# Antibody substitutions at a strand-and-loop surface of phosphoribosyl-AMP cyclohydrolase

The surface covered by this antibody Fv consists of short stretches of strand and their neighboring loops on bacterial phosphoribosyl-AMP cyclohydrolase. It mixes charged side chains, nonpolar side chains and glycine-containing turns. All structures and binding outcomes here are computed, and none is measured.

Target sequence: MENIKINNLKYDSNGLIPTVVQERETKEILMVAYSNKESLEMTIKNKFGYFWSRSKNKLWKKGETSGNLLKLFNIYTDCDNDTLIFEVELQGSAACHTGSRSCFFKKIEE

Starting antibody: VH: QVQLQESGAELVRPGASVKLSCKASGYTVTDYFMNWVKQRPGQGLEWIGNIVPAPGIINYNQKFKDKATLTVDKSSNTAYIQLSSPTSEDSAVYYCTRKSSTPFYWGQGTTLTVSA VL: DIQLTQSPALMSASPGEKVTMTCSASSSIYDVYWYQQKPRSSPKPWIYLTSRLASGVPARFSGSGSGTSYSLTISSMEAEDAATYYCQQLYGAKLTFGGGTKLELK

Predicted structure:
Amino acid sequence: MENIKINNLKYDSNGLIPTVVQERETKEILMVAYSNKESLEMTIKNKFGYFWSRSKNKLWKKGETSGNLLKLFNIYTDCDNDTLIFEVELQGSAACHTGSRSCFFKKIEE
Amino acid sequence: QVQLQESGAELVRPGASVKLSCKASGYTVTDYFMNWVKQRPGQGLEWIGNIVPAPGIINYNQKFKDKATLTVDKSSNTAYIQLSSPTSEDSAVYYCTRKSSTPFYWGQGTTLTVSA
Amino acid sequence: DIQLTQSPALMSASPGEKVTMTCSASSSIYDVYWYQQKPRSSPKPWIYLTSRLASGVPARFSGSGSGTSYSLTISSMEAEDAATYYCQQLYGAKLTFGGGTKLELK
Repeated sequence: MENIKINNLKYDSNGLIPTVVQERETKEILMVAYSNKESLEMTIKNKFGYFWSRSKNKLWKKGETSGNLLKLFNIYTDCDNDTLIFEVELQGSAACHTGSRSCFFKKIEE
Repeated sequence: QVQLQESGAELVRPGASVKLSCKASGYTVTDYFMNWVKQRPGQGLEWIGNIVPAPGIINYNQKFKDKATLTVDKSSNTAYIQLSSPTSEDSAVYYCTRKSSTPFYWGQGTTLTVSA
Repeated sequence: DIQLTQSPALMSASPGEKVTMTCSASSSIYDVYWYQQKPRSSPKPWIYLTSRLASGVPARFSGSGSGTSYSLTISSMEAEDAATYYCQQLYGAKLTFGGGTKLELK
């Protein structure tokens, strides 16, 4: 396993890195959000998912109000260091703000 | 391996506060919601509330908010439910339970009897 | 708060019969959990995430449903299946239980 430091990640021009959230046991893809350096440091420190809200331009702790917390187990990056996976255990019923377990519930049809 | 070990049966007089315990092993109790569930003899299951200390969240079923107080002791990895001013209506089995990615983990239950 | 209504409250079945019981939610939910409970015993996880069998649960059991309507089915009743069955849902971190269906051997 190759180990990569946070400072060696390739953030985009806005200081953001796309972050995939995967359930540890089932391997479901739960959601995708964005991290910056600060939210990633908070995630590592506290062992719960923090993200950067692009629309509100601020840090947010996933599940703080709803109870849908993301307990962190591991963080991986890809071959280009420009995308993250948070390997988590979903503490509540839903990763999606709509109440769905996963945000990926709409199938594209022709 | 996650296990939840509850305290032994309790017999209390009406009005004498009582505190029941749920000792967790195989994980850190402060990082997960610990739920408490009540079951009166011959009755169904009622959710009392839950607590997850690390993020500082406590939820109560409104029915129990003036009856139950949920706490956790990090050093002993143990969750507690305290029942104030017990009456005969509080005589029940009390379960602790925790969500997992698969089925919930359950304690074995603690029988509380509030004598007349 | 979401309410779960189980139907029927009481039912009987002979060995070999197909059994179906329901759990209805007051508003749309995404998954239910089912528990089997026998007298003087704690509830046992039976079905989780609507349709997945807990370890050791016989293959004659199945779960299905979506939205507000969920069911537990036994394809062929056996004497050991006589028990009370509870459905449970999770919304956020908050739990709700149904009132139970007592299944008796006829």

Residues are numbered sequentially along each chain, without an antibody numbering scheme. Each round is compared with the parent sequence, the best design up to that point.

## 1. Light chain 90

Light leucine 90, which rests against target Gly92 and Ser93, is changed to glutamate. The calculation strongly disfavors the substitution and yields no reliable complex. A carboxylate is probably costly to bury where a nonpolar side chain meets this loop.

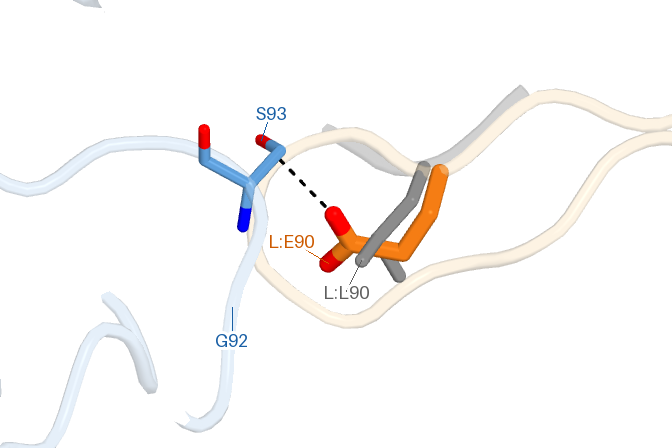
Light leucine 90 to glutamate beside target Gly92 and Ser93, with the old side chain gray, the new one orange and target residues blue. Dashes in these pictures mark polar contacts in a single prediction; only those that persist from model to model count as bonds in the text.

## 2. Heavy chain 99, light chain 30 and 90

This round combines heavy lysine 99 to tyrosine, light tyrosine 30 to phenylalanine and light leucine 90 to tyrosine. The lysine hydrogen-bonds to the target Leu90 backbone and touches Gln91 and Gly92, while light Tyr30 covers target Gly99 and Ser100. The variant is a far poorer predicted binder. Its placement is uncertain, and no single substitution can be blamed.

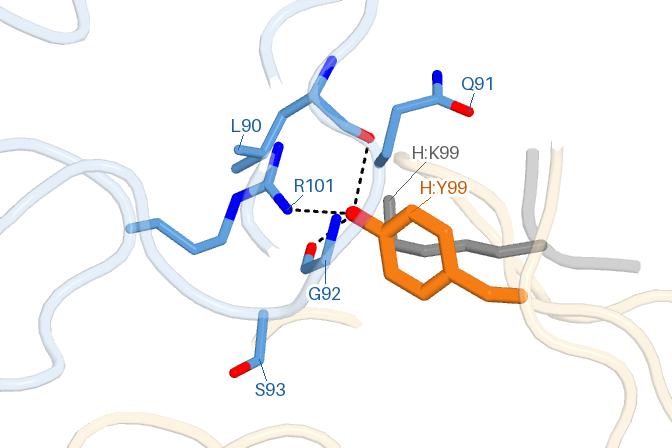
Heavy lysine 99 to tyrosine, with target Leu90 through Ser93 and Arg101.

## 3. Heavy chain 99, light chain 30 and 91

The substitutions are heavy lysine 99 to arginine, light tyrosine 30 to asparagine and light tyrosine 91 to histidine. The first two positions start with the contacts just described, and light Tyr91 only grazes target Ser93. The set is predicted to be harmless, without improving on the parent sequence.

Heavy Arg99 bonds to the target Gln91 backbone instead of Leu90, light Asn30 bonds to the backbone of target Ser93 and Gly99, and light His91 remains peripheral. Elsewhere, contacts form with target Glu25 and Thr26 while some with Glu89 and Phe48 disappear, so gains and losses may cancel.

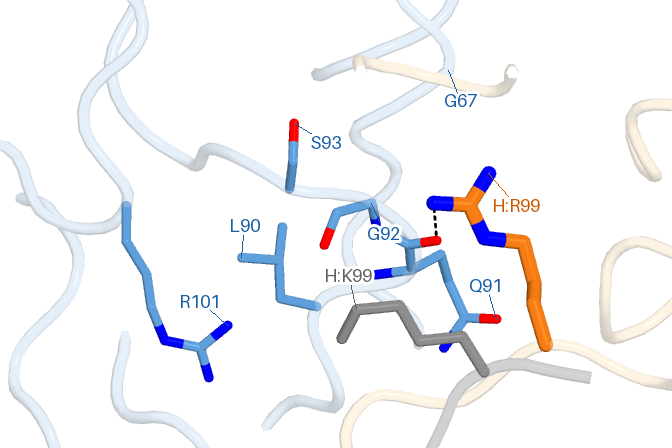
Heavy lysine 99 to arginine, with target Gly67, Leu90 through Ser93 and Arg101.

## 4. Heavy chain 33

Heavy phenylalanine 33 to tyrosine adds a hydroxyl to a ring lying against target Gly67, Leu69 and Gln91. The substitution is expected to enhance affinity and enters the parent sequence. The ring keeps all three contacts and gains a hydrogen bond to the Gly67 backbone, which likely explains the benefit. Heavy Tyr32 also comes to touch target Lys71.

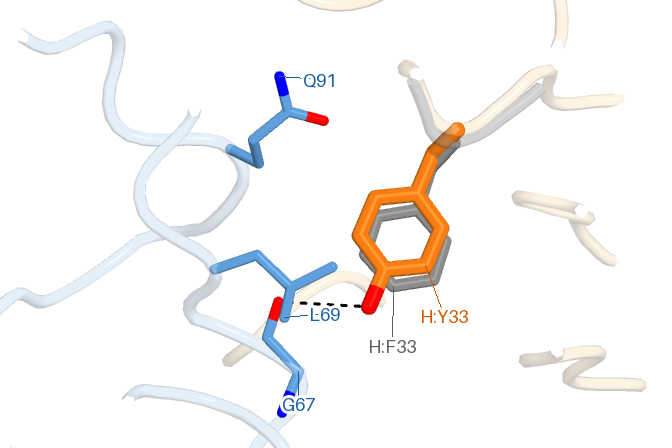
Heavy phenylalanine 33 to tyrosine, with target Gly67, Leu69 and Gln91.

## 5. Light chain 91

Light tyrosine 91, at the fringe of target Ser93, is changed to leucine. Predicted binding is essentially unchanged, and the tyrosine stays. Leucine is equally remote from the target, suggesting that this side chain contributes little.

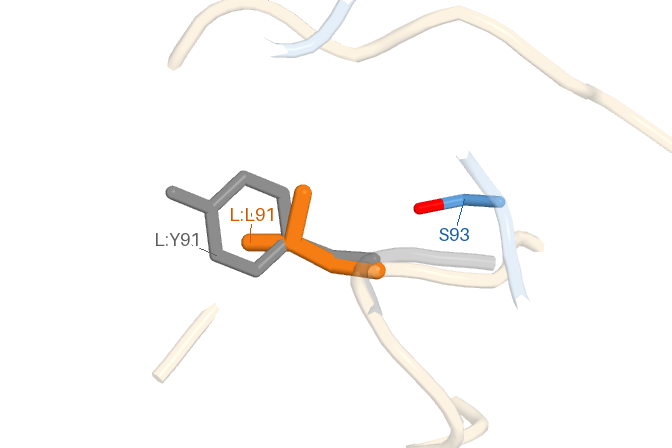
Light tyrosine 91 to leucine near target Ser93.

## 6. Light chain 93

Light alanine 93 to isoleucine enlarges a side chain that brushes target Ser66 and Gly67. This is predicted to be harmful. Isoleucine meets Gly67 more fully, but heavy Tyr32 loses target Lys71 and heavy Pro55 loses target Phe48. The added bulk may shift the antibody away from those contacts.

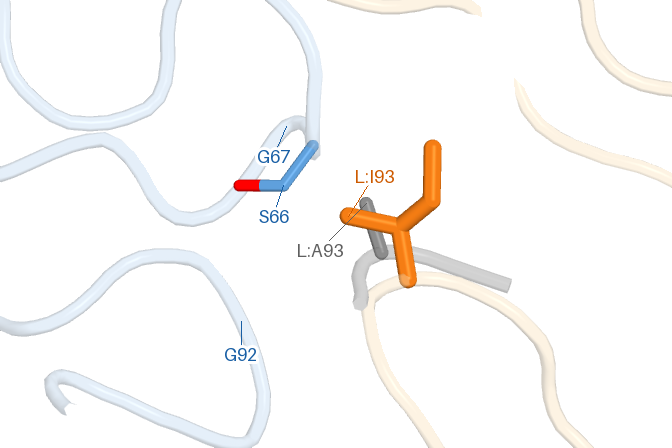
Light alanine 93 to isoleucine, with target Ser66, Gly67 and Gly92.

## 7. Light chain 92

Light glycine 92, whose backbone hydrogen-bonds to both the backbone and side chain of target Ser93, is changed to serine. The result is a poorer predicted binder. Serine gains a bond to the target Ser66 backbone but loses the backbone-to-backbone bond with Ser93. That pairing may depend on glycine's small size or flexibility.

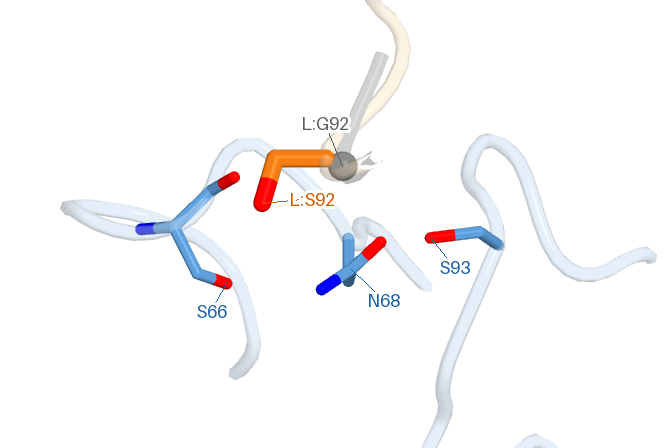
Light glycine 92 to serine, with target Ser66, Asn68 and Ser93.

## 8. Light chain 90

Light leucine 90 to histidine places a polar ring at the contact with target Gly92 and Ser93. The calculation disfavors it. Histidine keeps only the Ser93 contact, and heavy Tyr32 loses target Lys71. Leucine's nonpolar, branched shape apparently fits the loop better.

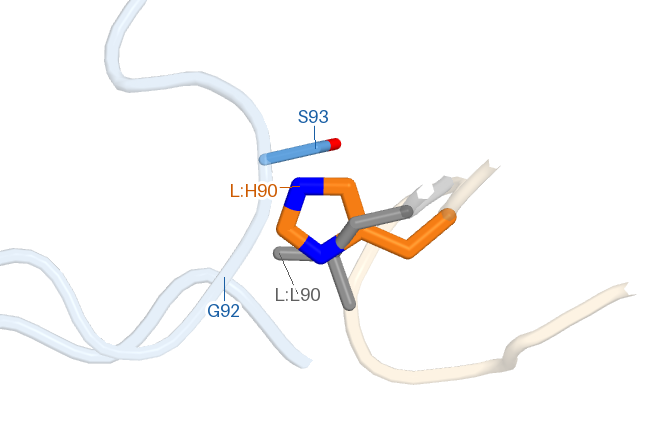
Light leucine 90 to histidine, with target Gly92 and Ser93.

## 9. Light chain 90

Light leucine 90 to glutamate, at the same Gly92 and Ser93 contact, is now tested with heavy Tyr33 present. It is expected to reduce affinity sharply, and again no dependable complex emerges. The added hydrogen bond from round 4 does not appear to offset a charge here.

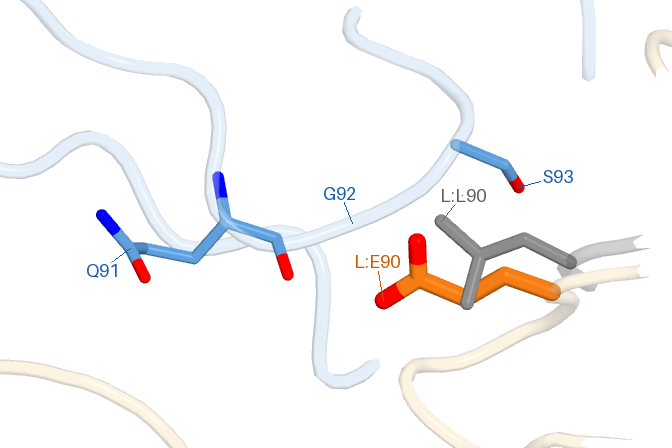
Light leucine 90 to glutamate, with target Gln91, Gly92 and Ser93.

## 10. Heavy chain 98, light chain 52 and 90

Heavy arginine 98 to glutamine accompanies light arginine 52 to threonine and light leucine 90 to phenylalanine. Heavy Arg98 forms a salt bridge with target Glu89, light Arg52 skims target Thr26 and Glu28, and the leucine meets target Gly92 and Ser93. Together they are predicted to be very harmful. The complex cannot be placed with confidence; removal of the salt bridge and replacement of the leucine are both plausible causes.

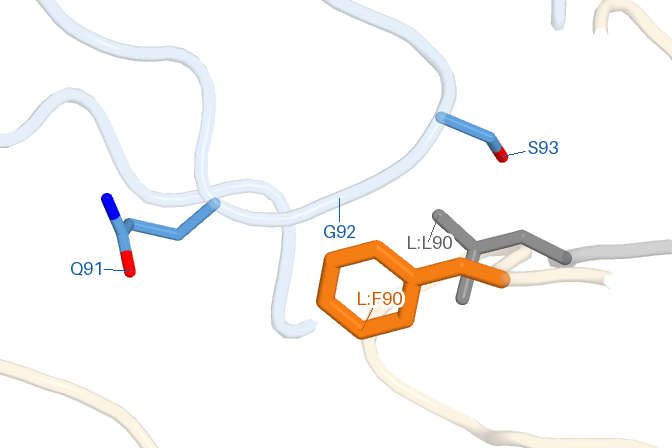
Light leucine 90 to phenylalanine, with target Gln91, Gly92 and Ser93.

## 11. Heavy chain 31

Heavy aspartate 31, the salt-bridge partner of target Lys71, is changed to serine. This is expected to reduce affinity. Serine still touches Lys71 and also reaches target Phe48, but these neutral contacts seemingly cannot replace the charge pair.

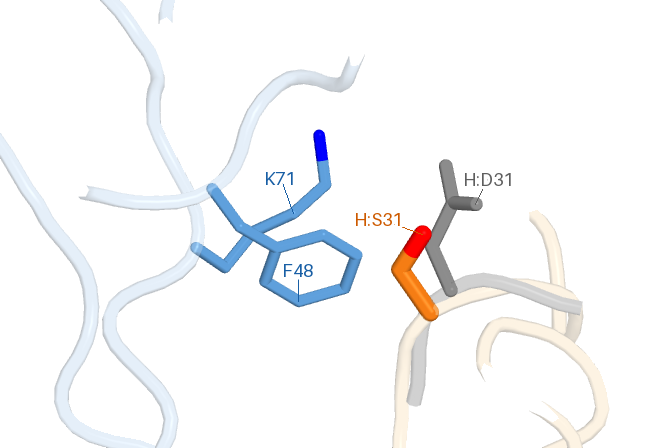
Heavy aspartate 31 to serine, with target Phe48 and Lys71.

## 12. Heavy chain 31, 33 and 57

The heavy chain receives aspartate 31 to glycine, tyrosine 33 to threonine and isoleucine 57 to valine. Asp31 pairs with target Lys71, Tyr33 spans target Gly67, Leu69 and Gln91, and Ile57 only approaches target Glu64 and Leu69. The variant is strongly disfavored by the calculation, with no trustworthy binding geometry. Losing both a charge pair and an aromatic ring could account for this, though their effects are not separated.

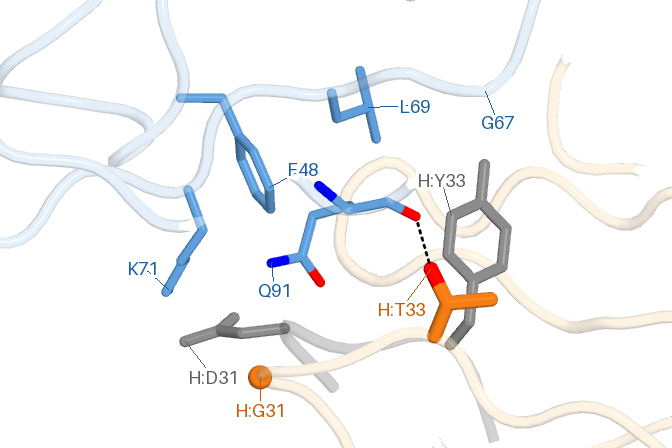
Heavy tyrosine 33 to threonine and aspartate 31 to glycine, with target Phe48, Gly67, Leu69, Lys71 and Gln91.

## 13. Light chain 30

Light tyrosine 30 to asparagine is tested alone, replacing the ring against target Gly99 and Ser100. The variant is a better predicted binder and becomes the parent sequence. Asparagine keeps the Ser100 contact and hydrogen-bonds to the backbone of target Ser93 and Gly99. A short amide appears well suited to these exposed backbone groups, a benefit that the other substitutions in round 3 may have masked.

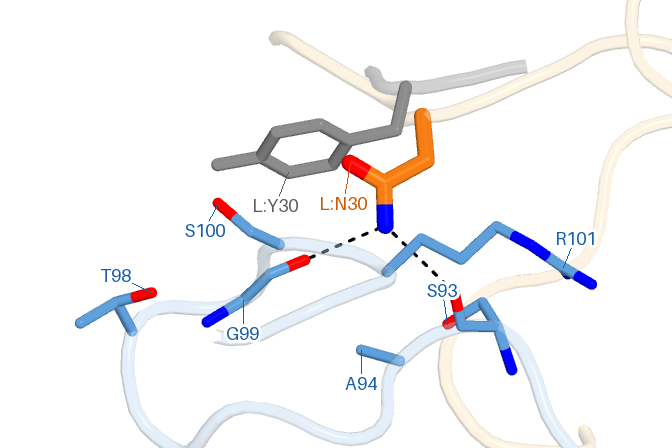
Light tyrosine 30 to asparagine, with target Ser93, Ala94 and Thr98 through Arg101.

## 14. Heavy chain 100

Heavy serine 100, in marginal contact with target Glu89, is changed to methionine. The substitution is predicted to be harmful. Methionine finds no stable partner, heavy Lys99 loses target Gln91, and heavy Ser101 loses its bond to target Glu23. New bonds from heavy Thr102 and light Tyr48 to target Glu25 suggest a rearrangement that costs more than it returns.

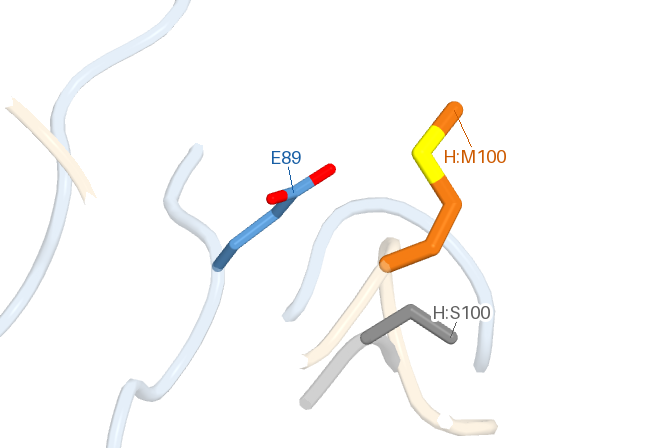
Heavy serine 100 to methionine near target Glu89.

## 15. Heavy chain 54

Heavy alanine 54 to histidine alters a residue just within reach of target Phe48. The change is predicted to be harmless but brings no gain, so it is not retained. Histidine touches target Asn46, and heavy Pro55 reaches target Lys61; these contacts apparently add little.

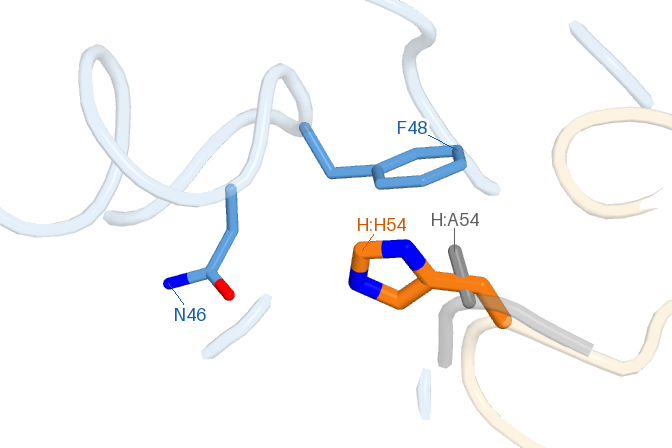
Heavy alanine 54 to histidine, with target Asn46 and Phe48.

## 16. Heavy chain 52 and 55, light chain 91

This round joins heavy valine 52 to methionine, heavy proline 55 to phenylalanine and light tyrosine 91 to serine. The valine grazes target Leu69, the proline rests on target Phe48 and Leu69, and the tyrosine skirts target Ser93. The calculation favors the combination, and all three enter the parent sequence.

Heavy Met52 and Phe55 both lie against Phe48 and Leu69, light Ser91 remains peripheral, and light Arg52 gains contact with target Thr26. Fuller coverage of the hydrophobic patch is a likely reason, although no substitution is isolated.

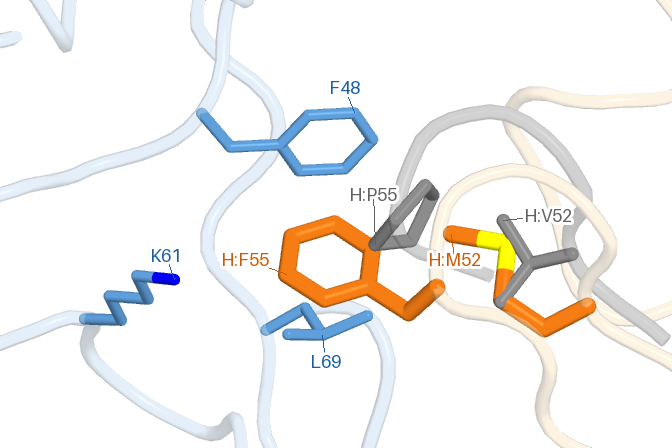
Heavy proline 55 to phenylalanine and valine 52 to methionine, with target Phe48, Lys61 and Leu69.

## 17. Heavy chain 102

Heavy threonine 102, which lightly touches target Glu25, is changed to arginine. Predicted affinity stays about level, and the threonine is kept. Arginine forms a salt bridge with Glu25, but the contacts do not explain why this brings no gain.

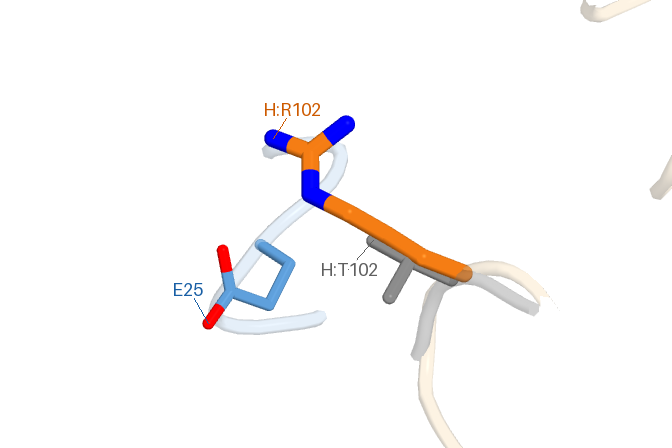
Heavy threonine 102 to arginine beside target Glu25.

## The final design and what the target prefers

The best design is the one from round 16, carrying heavy Tyr33, Met52 and Phe55 with light Asn30 and Ser91. It is a far better predicted binder than the starting antibody, and its interface is modelled with confidence.

Final antibody: VH: QVQLQESGAELVRPGASVKLSCKASGYTVTDYYMNWVKQRPGQGLEWIGNIMPAFGIINYNQKFKDKATLTVDKSSNTAYIQLSSPTSEDSAVYYCTRKSSTPFYWGQGTTLTVSA VL: DIQLTQSPALMSASPGEKVTMTCSASSSINDVYWYQQKPRSSPKPWIYLTSRLASGVPARFSGSGSGTSYSLTISSMEAEDAATYYCQQLSGAKLTFGGGTKLELK

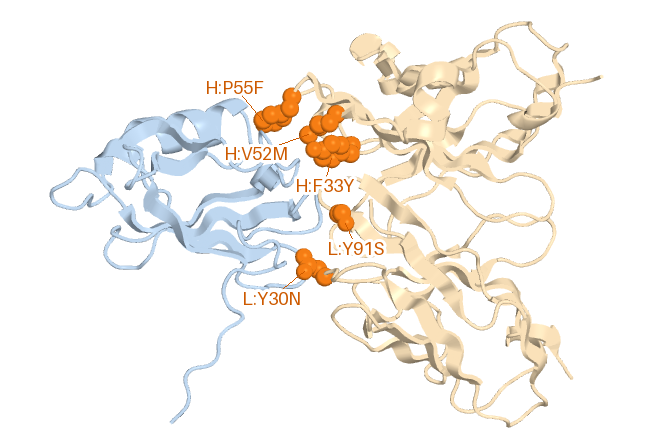
The final complex, with the target pale blue, the antibody pale orange and side chains that differ from the start as orange spheres.

The predictions favor side chains that bond to the target's loop backbone: tyrosine at heavy 33 for Gly67, and asparagine at light 30 for Ser93 and Gly99. As a pair, large hydrophobic residues at heavy 52 and 55 appear to suit target Phe48 and Leu69. An acid at heavy 31 is favored opposite target Lys71, and leucine at light 90 and glycine at light 92 fit the target's Gly92–Ser93 segment. Heavy Arg98 and Tyr32 at target Glu89, and heavy Lys99 at the target Leu90 backbone, also support the modelled interface, though none is tested alone.

The predictions disfavor charged or ring-bearing replacements for light Leu90, added bulk at light 92, light 93 or heavy 100, and loss of the heavy 31 charge. Light 91, heavy 54 and heavy 102 tolerate the substitutions tried, but on their own these offer no predicted advantage.